# Nanobody side chains at a mixed surface of an archaeal DUF2203 protein

The site on this archaeal DUF2203 domain-containing protein posed a problem of mixed chemistry. Leucine, isoleucine and tyrosine side chains lay beside exposed backbone and charges of both signs, so a binder had to cover nonpolar surface without stranding the polar groups around it. All structures and effects reported here came from a structural model and remain plausible but untested predictions.

Target sequence: MTRVYFSVQEANDLIKKIKPQVDKLFELNEQLHLLDNTKIEFDDDSTKSFLLEVELNKNFHEKNVELYTLLGDLIEQGCIVRDLDKMEINFYSKHDKKEILLCWKPSEEQILYWHYLGEDPEKKKSVKQLREEKIDALKKLV

Starting nanobody (VHH) sequence: QVQLVESGGGLVQAGGSLRLSCAASGSIFRYFITGWYRQAPGKQRELVAAIDPFGFIYYADSVKGRFTLSRDNAKNTVYLQMNSLKPEDTAVYYCNVNFGGEYWGQGTQVTVSS

Modelled complex:
């Protein structure tokens, strides 16, 4: 498997294509949390209670299989799920000869943030800053 | 839910070696960025090494050539082999999933005496 580096534009194009898959991934994660946190009190009919418990366990495992299948499909497209609960997605890129991570949430229409590989994700920077730095560098050549 | 358990820390003389282990409660290391952070007293936590789902490994400059990160998918475990240890490597070492995200181990102390 080869690591793919995306420009900001290439990542913006990809998120349009993969958004339905990403939405489904996070929907599955929400459903799994609900199933994991649900307690069901059974009545005196132990047979019906047992069969319901079996069906709930089956559903939980089926959703987990679907979740990890989708994770694998997204990884093959160069999409890194950084945080399932915070709905954070990363893509590898480069800036100034260094590796960076482009940061995206499904609630956002485009890539808005980035940070250097190995840096604290909370210190992420705006992609506007990235574009401004390139323009300033080009001005020095002119 | 994800549970991470670190082990392998301890006291060692400068120039010595330690191997840290981080075991997960599920098959998460294949799908997420996983790695080791460290925090020395009075310092900010820093990324030491990380492995991504593609198998590429990042090392901080301060540990390149001395530390080796590896992953055993069958055991759901990542390892940090630390060789040629220096007093400045003294820190609590934390296993983390999702590249600095919410899933952290409790940490294991590494102390390198001169």
């Amino acid at each position: 498997m080869t690591r793919v580096y995306f420009s900001v534009q290439e990542a913006n194009d990809l998120i349009k294509k993969i958004k339905p898959q990403v939405d489904k991934l996070f929907e599955l994660n929400e459903q799994l949390h609900l199933l994991d946190n649900t307690k069901i009190e059974f009545d005196d009919d132990s047979t019906k209670s047992f069969l319901l418990e079996v069906e709930l366990n089956k559903n939980f495992h089926e959703k987990n299989v679907e979740l990890y299948t989708l994770l694998g499909d997204l990884i093959e497209q160069g999409c890194i799920v950084r945080d399932l609960d915070k709905m954070e997605i990363n893509f590898y890129s480069k800036h100034d000869k260094k590796e960076i991570l482009l940061c995206w949430k499904p609630s956002e229409e485009q890539i808005l943030y980035w940070h250097y590989l190995g840096e604290d994700p909370e210190k992420k920077k705006s992609v506007k800053q990235l574009r401004e730095e390139k323009i300033d560098a080009l001005k020095k050549l002119v | 839910q994800v549970q991470l358990v670190e082990s392998g820390g301890g006291l060692v003389q400068a120039g010595g070696s330690l191997r840290l282990s981080c075991a997960a409660s599920g098959s998460i290391f294949r799908y997420f960025i996983t790695g080791w952070y460290r925090q020395a007293p009075g310092k900010q936590r820093e990324l030491v090494a990380a492995i991504d789902p593609f198998g590429f490994i990042y090392y901080a400059d301060s540990v390149k050539g001395r530390f080796t990160l590896s992953r055993d998918n069958a055991k759901n475990t990542v390892y940090l082999q630390m060789n040629s240890l220096k007093p400045e490597d003294t820190a609590v070492y934390y296993c983390n999933v999702n590249f600095g995200g919410e899933y952290w181990g409790q940490g294991t102390q590494v102390t390198v005496s001169s």

Residues are numbered sequentially along each chain, not by an antibody scheme. All mutations were in the nanobody, and each variant was made from and compared with the parent sequence, meaning the best design up to that point.

## CDR2, CDR3 and the target's strands

D52I replaced a CDR2 aspartate that formed a salt bridge with target R3 and both hydrogen-bonded to and lay against target Y92. Predicted binding went down sharply, and the mutation was discarded. The model found no reliable binding mode. Isoleucine can make neither polar interaction, which probably left the target's arginine and tyrosine hydroxyl facing an unsuitable nonpolar group.

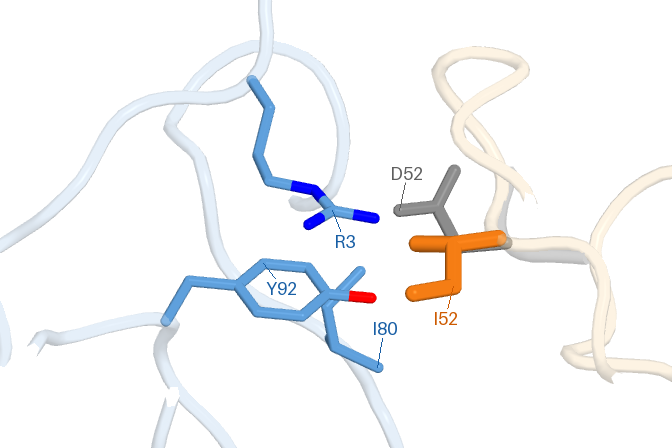
D52I overlaid on the parent pose near target R3, I80 and Y92, with the old side chain gray, the new one orange and target residues blue. Dashes in these pictures mark polar contacts in a single prediction; the discussion ignores those that don't recur across predictions.

N98Q+F99G+G100N altered three consecutive CDR3 residues. N98 hydrogen-bonded to the backbone of target R82, F99 bonded to R82 through its own backbone and rested on target L101 and L117, and G100 had no consistent partner. Computed affinity showed a large decline from the parent sequence, which was retained. No dependable pose emerged. Removing the phenyl ring and lengthening the amide could each have loosened the loop's hold around R82.

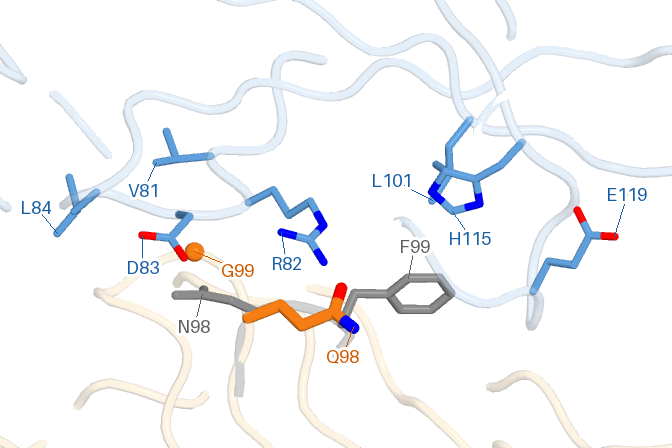
N98Q and F99G overlaid on the parent pose near target R82, D83 and L101.

G101I added a branched side chain at a CDR3 glycine that only grazed target D83. This variant was likely a much poorer binder than the parent sequence and was dropped. Its position on the target was uncertain, and so slight an original contact did not explain the loss. The loop may have needed glycine's small size or backbone freedom.

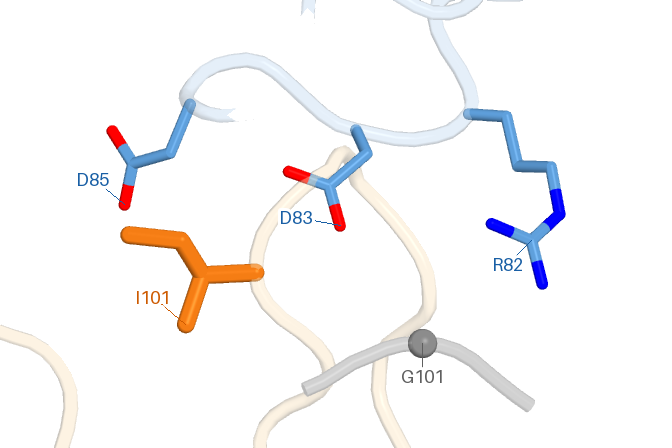
G101I overlaid on the parent pose near target R82, D83 and D85.

Y31W+N98Y+G100E changed CDR1 Y31, which lay against Y68, L71 and I75 of a target helix, along with N98 at target R82 and the unengaged G100. Together, the mutations were predicted to impair binding severely and were not kept. The complex could not be modelled with confidence. Larger rings may have crowded the helix or strand, and the glutamate may have been repelled by target D83 and D85.

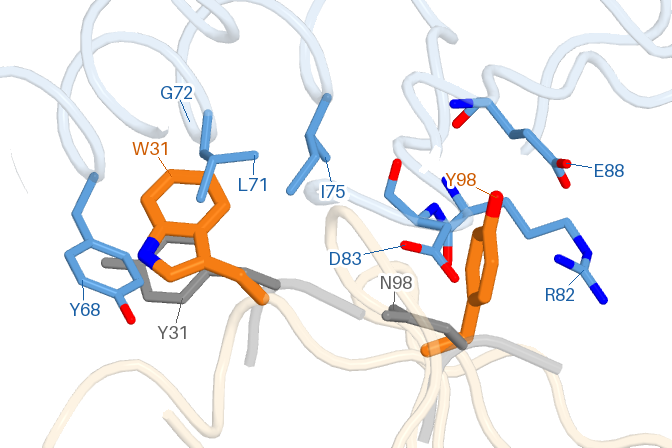
Y31W and N98Y overlaid on the parent pose near target Y68, L71, I75 and R82.

P53I+N98S+F99I replaced the CDR2 proline that contacted target I75 and both CDR3 residues bonded to target R82. The computed binding outlook was strongly negative, so the parent sequence stood. No trustworthy arrangement was obtained. Serine might not reach as far as asparagine, and isoleucine, although nonpolar, reproduces neither proline's backbone constraint nor phenylalanine's flat face.

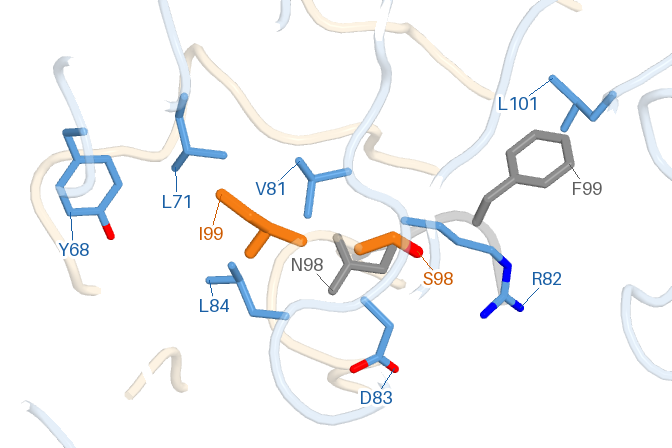
N98S and F99I overlaid on the parent pose near target V81, R82 and L101.

P53N+F99N+Y103R removed P53 from target I75, the F99 ring from target L101 and L117, and the CDR3 tyrosine that hydrogen-bonded to target D85. Modelled binding fell steeply, and the set was rejected. The nanobody had no well-defined placement. Arginine could in principle pair with D85, but any such gain was perhaps outweighed by putting amides against two nonpolar patches.

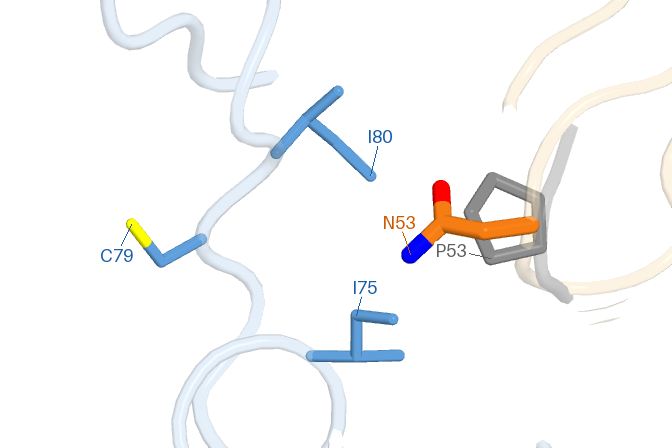
P53N overlaid on the parent pose near target I75, C79 and I80.

## CDR1 and CDR2 around target I75 and I80

F54R exchanged a CDR2 phenylalanine that contacted target M1, I75, I80 and Y92. Predicted affinity improved over the parent sequence, and this variant became the new parent. R54 kept only the I75 contact. Nearby, binder F56 gained contact with target M1, while D52 lost its salt bridge to target R3.

These contacts did not readily account for the gain. Arginine's aliphatic stem may have covered I75 while its charged tip remained solvated, possibly favored by nearby target E76, although no salt bridge was seen. The result also suggested that D52I had cost more than the R3 salt bridge alone.

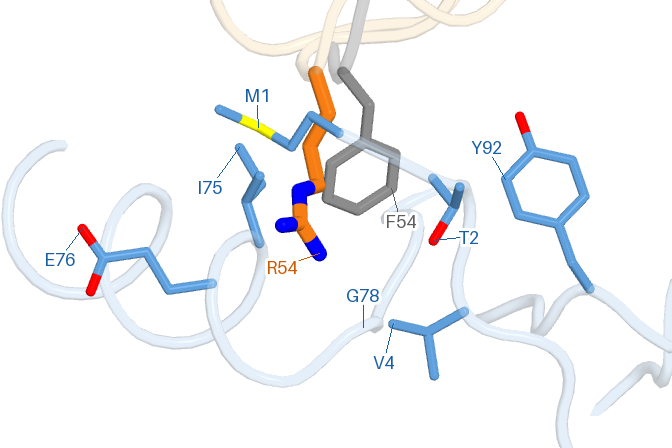
F54R with target M1, I75, E76 and Y92.

I33T substituted a CDR1 isoleucine that rested on target I80. The variant was likely far weaker than the parent sequence and was set aside. It yielded no credible pose. Threonine retains the branched shape but is shorter and carries a hydroxyl, so the loss suggested that I80 needed a fully nonpolar partner.

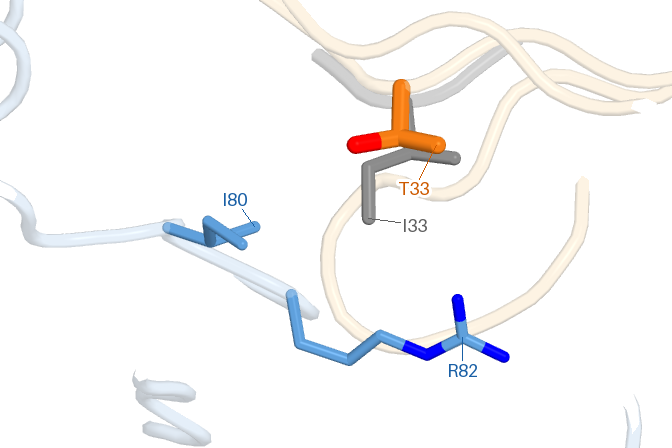
I33T overlaid on the parent pose near target I80 and R82.

Y31F+I33T+F56N combined that substitution with changes at Y31, on the target helix, and F56, which lay along target M1, T2 and R3. When introduced together, they greatly impaired predicted binding and were not carried forward. The binding mode was unresolved. Because I33T alone had produced a large loss, this variant said little about the other two mutations.

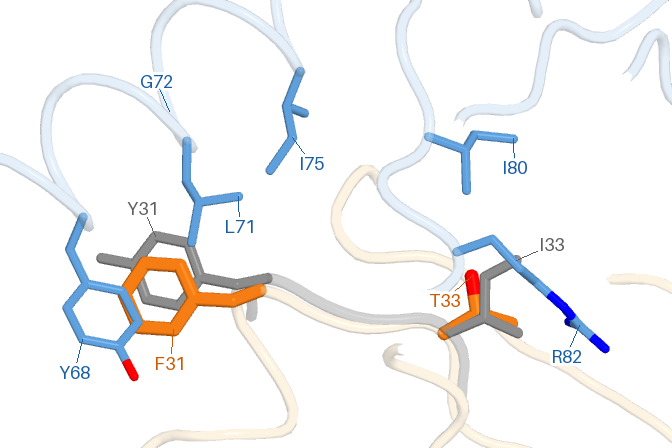
Y31F and I33T overlaid on the parent pose near target Y68, L71, I75 and I80.

P53Y placed a large aromatic residue where proline had contacted target I75. The modelled outlook for binding was very unfavorable, and proline was kept. No convincing complex formed in the model. Tyrosine may have been too bulky for the space beside the helix, or the CDR2 turn may have depended on proline's rigidity.

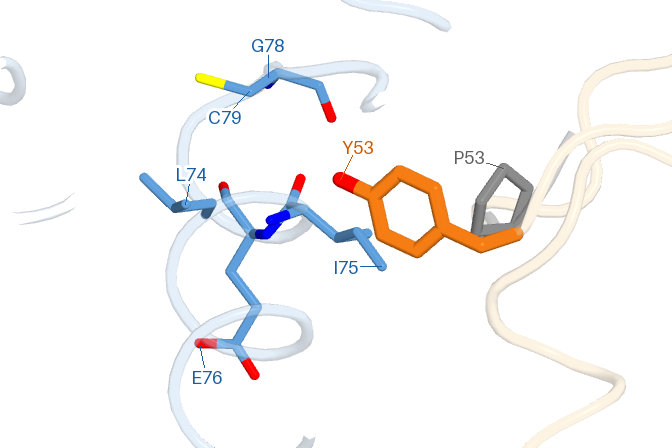
P53Y overlaid on the parent pose near target L74, I75 and C79.

R54Q+F56H+G100D changed R54 at target I75, F56 at the target's N terminus, and G100, which now brushed target D83, L84 and D85. Predicted binding dropped markedly, leaving the parent sequence unchanged. The pose was indeterminate. Removing a positive charge and adding a negative one near two target aspartates was a plausible cause, as was the more polar ring at position 56.

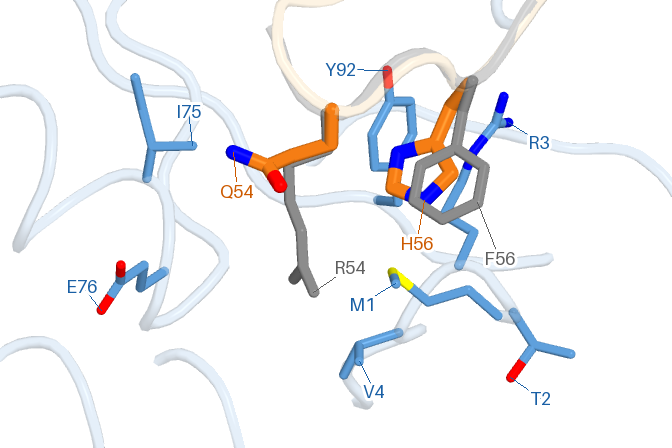
R54Q and F56H overlaid on the parent pose near target M1, R3, I75 and E76.

## The target's N terminus and helix face

F32V+F56I+N98I replaced CDR1 F32, which contacted target L71, V81 and L84, together with F56 at the N terminus and N98, by now only lightly touching target R82 and D83. Computed affinity declined far below that of the parent sequence, and the variant was discarded. No pose was well supported. All three new residues were nonpolar, so hydrophobicity alone appeared insufficient, perhaps because branched side chains could not cover the same surfaces as rings.

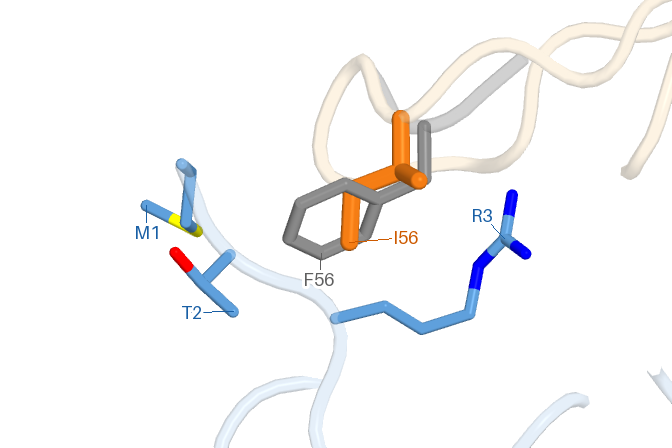
F56I with target M1, T2 and R3.

F32M+F56Q+N98L put unbranched side chains in place of the rings at target L71 and the N terminus, and leucine in place of the asparagine beside target R82. The result was likely a much poorer binder and was also dropped. The model again gave no secure placement. Flexible chains may have substituted badly for rigid rings, and leucine offered no side-chain hydrogen bond to the strand.

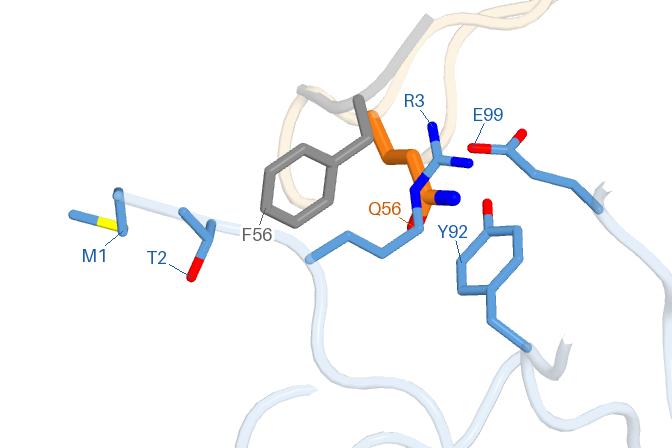
F56Q overlaid on the parent pose near target M1, T2 and R3.

F56I+N98E+G101A left F32 intact while changing F56 at target M1, T2 and R3, N98 near target R82 and D83, and G101, which skimmed target D85. This combination was predicted to impair binding heavily and was not adopted. Its orientation could not be established. Possible contributors were the lost ring, a glutamate close to D83 and reduced flexibility in CDR3.

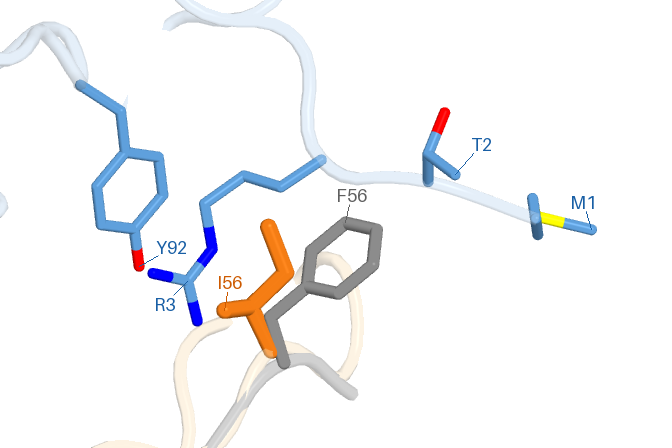
F56I overlaid on the parent pose near target M1, R3 and Y92.

P53E introduced a charge at the proline resting on target I75. The predicted binding outlook was decidedly negative, and the parent sequence was retained. There was no reliable pose to inspect. Nonpolar, polar, aromatic and acidic replacements had all fared badly here, the last two as single mutations, which pointed to proline's compact shape or backbone constraint.

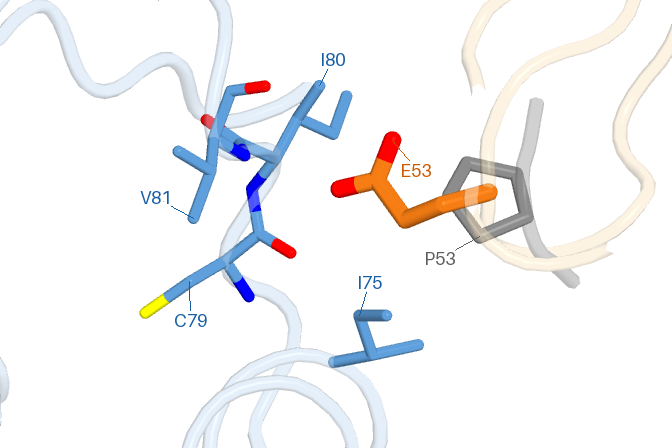
P53E overlaid on the parent pose near target I75, I80 and V81.

F32Y+F56L+G100Y added a hydroxyl to the ring facing target L71, V81 and L84, exchanged the ring at the target's N terminus for leucine, and enlarged the glycine beside target D83 to D85. Modelled binding went down substantially, and none of the mutations was kept. The complex remained ill defined. A hydroxyl in a nonpolar patch, less coverage of the N terminus or crowding in CDR3 could each have been responsible.

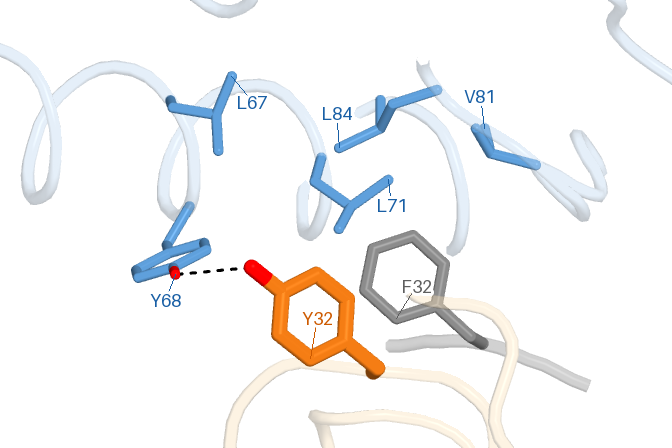
F32Y with target L71, V81 and L84.

## Contacts across all three loops

Y31F+Y58N+E102D changed Y31 on target Y68, L71 and I75, CDR2 Y58 on target L117 and G118, and CDR3 E102, which had no persistent contact in this parent. Computed affinity rose above that of the parent sequence, and all three mutations were carried forward.

The pose shifted. F31 kept the same helix contacts, and binder I28 joined it against Y68 and L71. N58 hydrogen-bonded to target R3 and E99 while still touching L117. D102 formed a salt bridge with target K86, although it also approached the like charge of target D83. Binder D52 regained its salt bridge to R3 but no longer lay against Y92.

An amide can both donate and accept hydrogen bonds, which probably suited the oppositely charged R3 and E99, and the helix apparently did not need the hydroxyl of Y31. No single mutation could be credited with the gain.

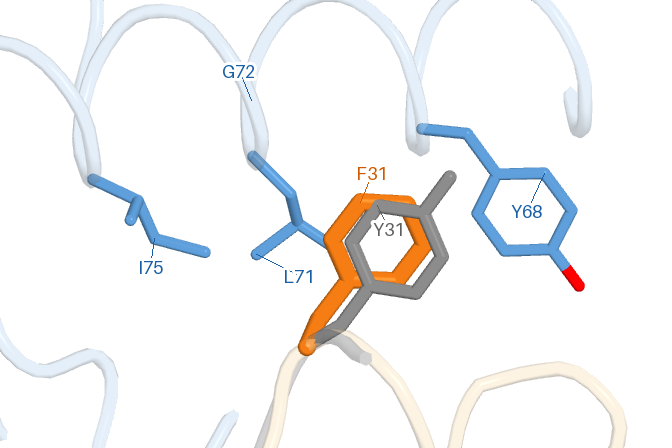
Y31F with target Y68, L71, G72 and I75.

F32Y+F56D+N98Q acted on the shifted interface. F32 now made only marginal contact with target V81, F56 covered target M1, T2 and R3 and bonded to R3 through its backbone, and N98 lay against target R82 with hydrogen bonds from both side chain and backbone. The variant was likely a far poorer binder than the parent sequence and was rejected.

The pose moved again. Y32 settled against V81, D56 kept the R3 contacts but lost M1 and T2, and Q98 retained only its backbone bond to R82. Binder F99 lost its bond to R82, and I28 left the helix. Framework Y37 gained a hydrogen bond and contact with target G118, and D52 again lay against Y92. These additions apparently did not compensate for the weaker hold on the strand, helix and N terminus.

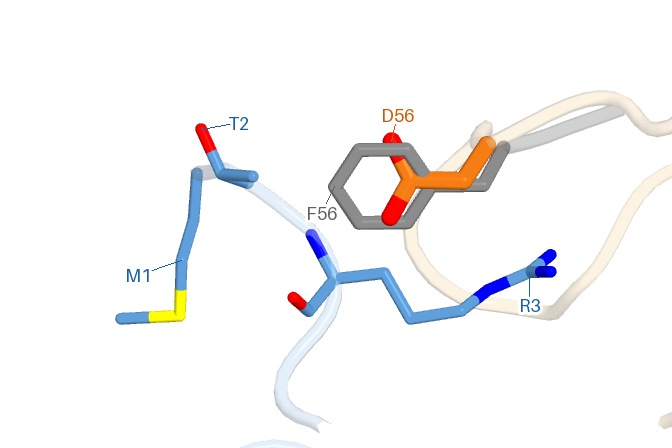
F56D with target M1, T2 and R3.

## What the predictions favor at this site

The best design carried Y31F+F54R+Y58N+E102D. It was predicted to bind far better than the starting nanobody, with a confidently modelled interface.

Final sequence: QVQLVESGGGLVQAGGSLRLSCAASGSIFRFFITGWYRQAPGKQRELVAAIDPRGFINYADSVKGRFTLSRDNAKNTVYLQMNSLKPEDTAVYYCNVNFGGDYWGQGTQVTVSS

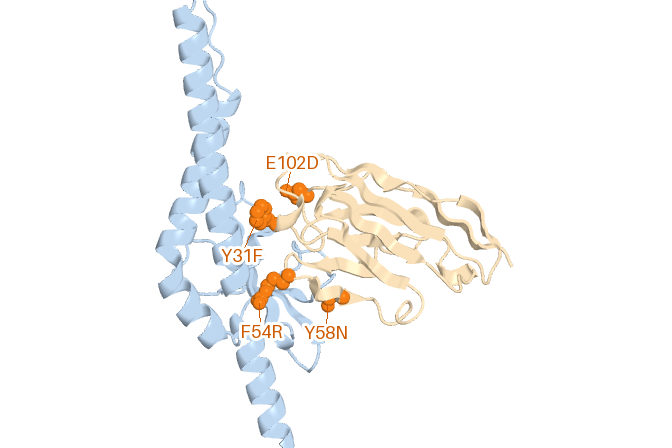
The final complex, with the target pale blue, the nanobody pale orange and side chains that differ from the start shown as orange spheres.

The predictions favored nonpolar coverage of the target helix and adjacent strand: binder I28 and F31 on Y68 and L71, F31 and P53 on I75, and I33 on I80. Binder F56 covered the target's N terminus, F99 covered Y92, L101 and L117, and framework L47 met G118. At position 54, arginine was preferred to phenylalanine.

The favored polar residues were short. Binder D52 engaged target R3 and Y92, N58 linked R3 and E99, D102 paired with K86, and N98, with the backbone of F99, held R82.

Single mutations argued most directly against isoleucine at binder positions 52 and 101, threonine at 33, and tyrosine or glutamate at 53. Every variant that replaced F32, F56, N98, F99 or G100 also had much weaker predicted binding, but these were changed only in combinations, so the case for preserving each is less certain.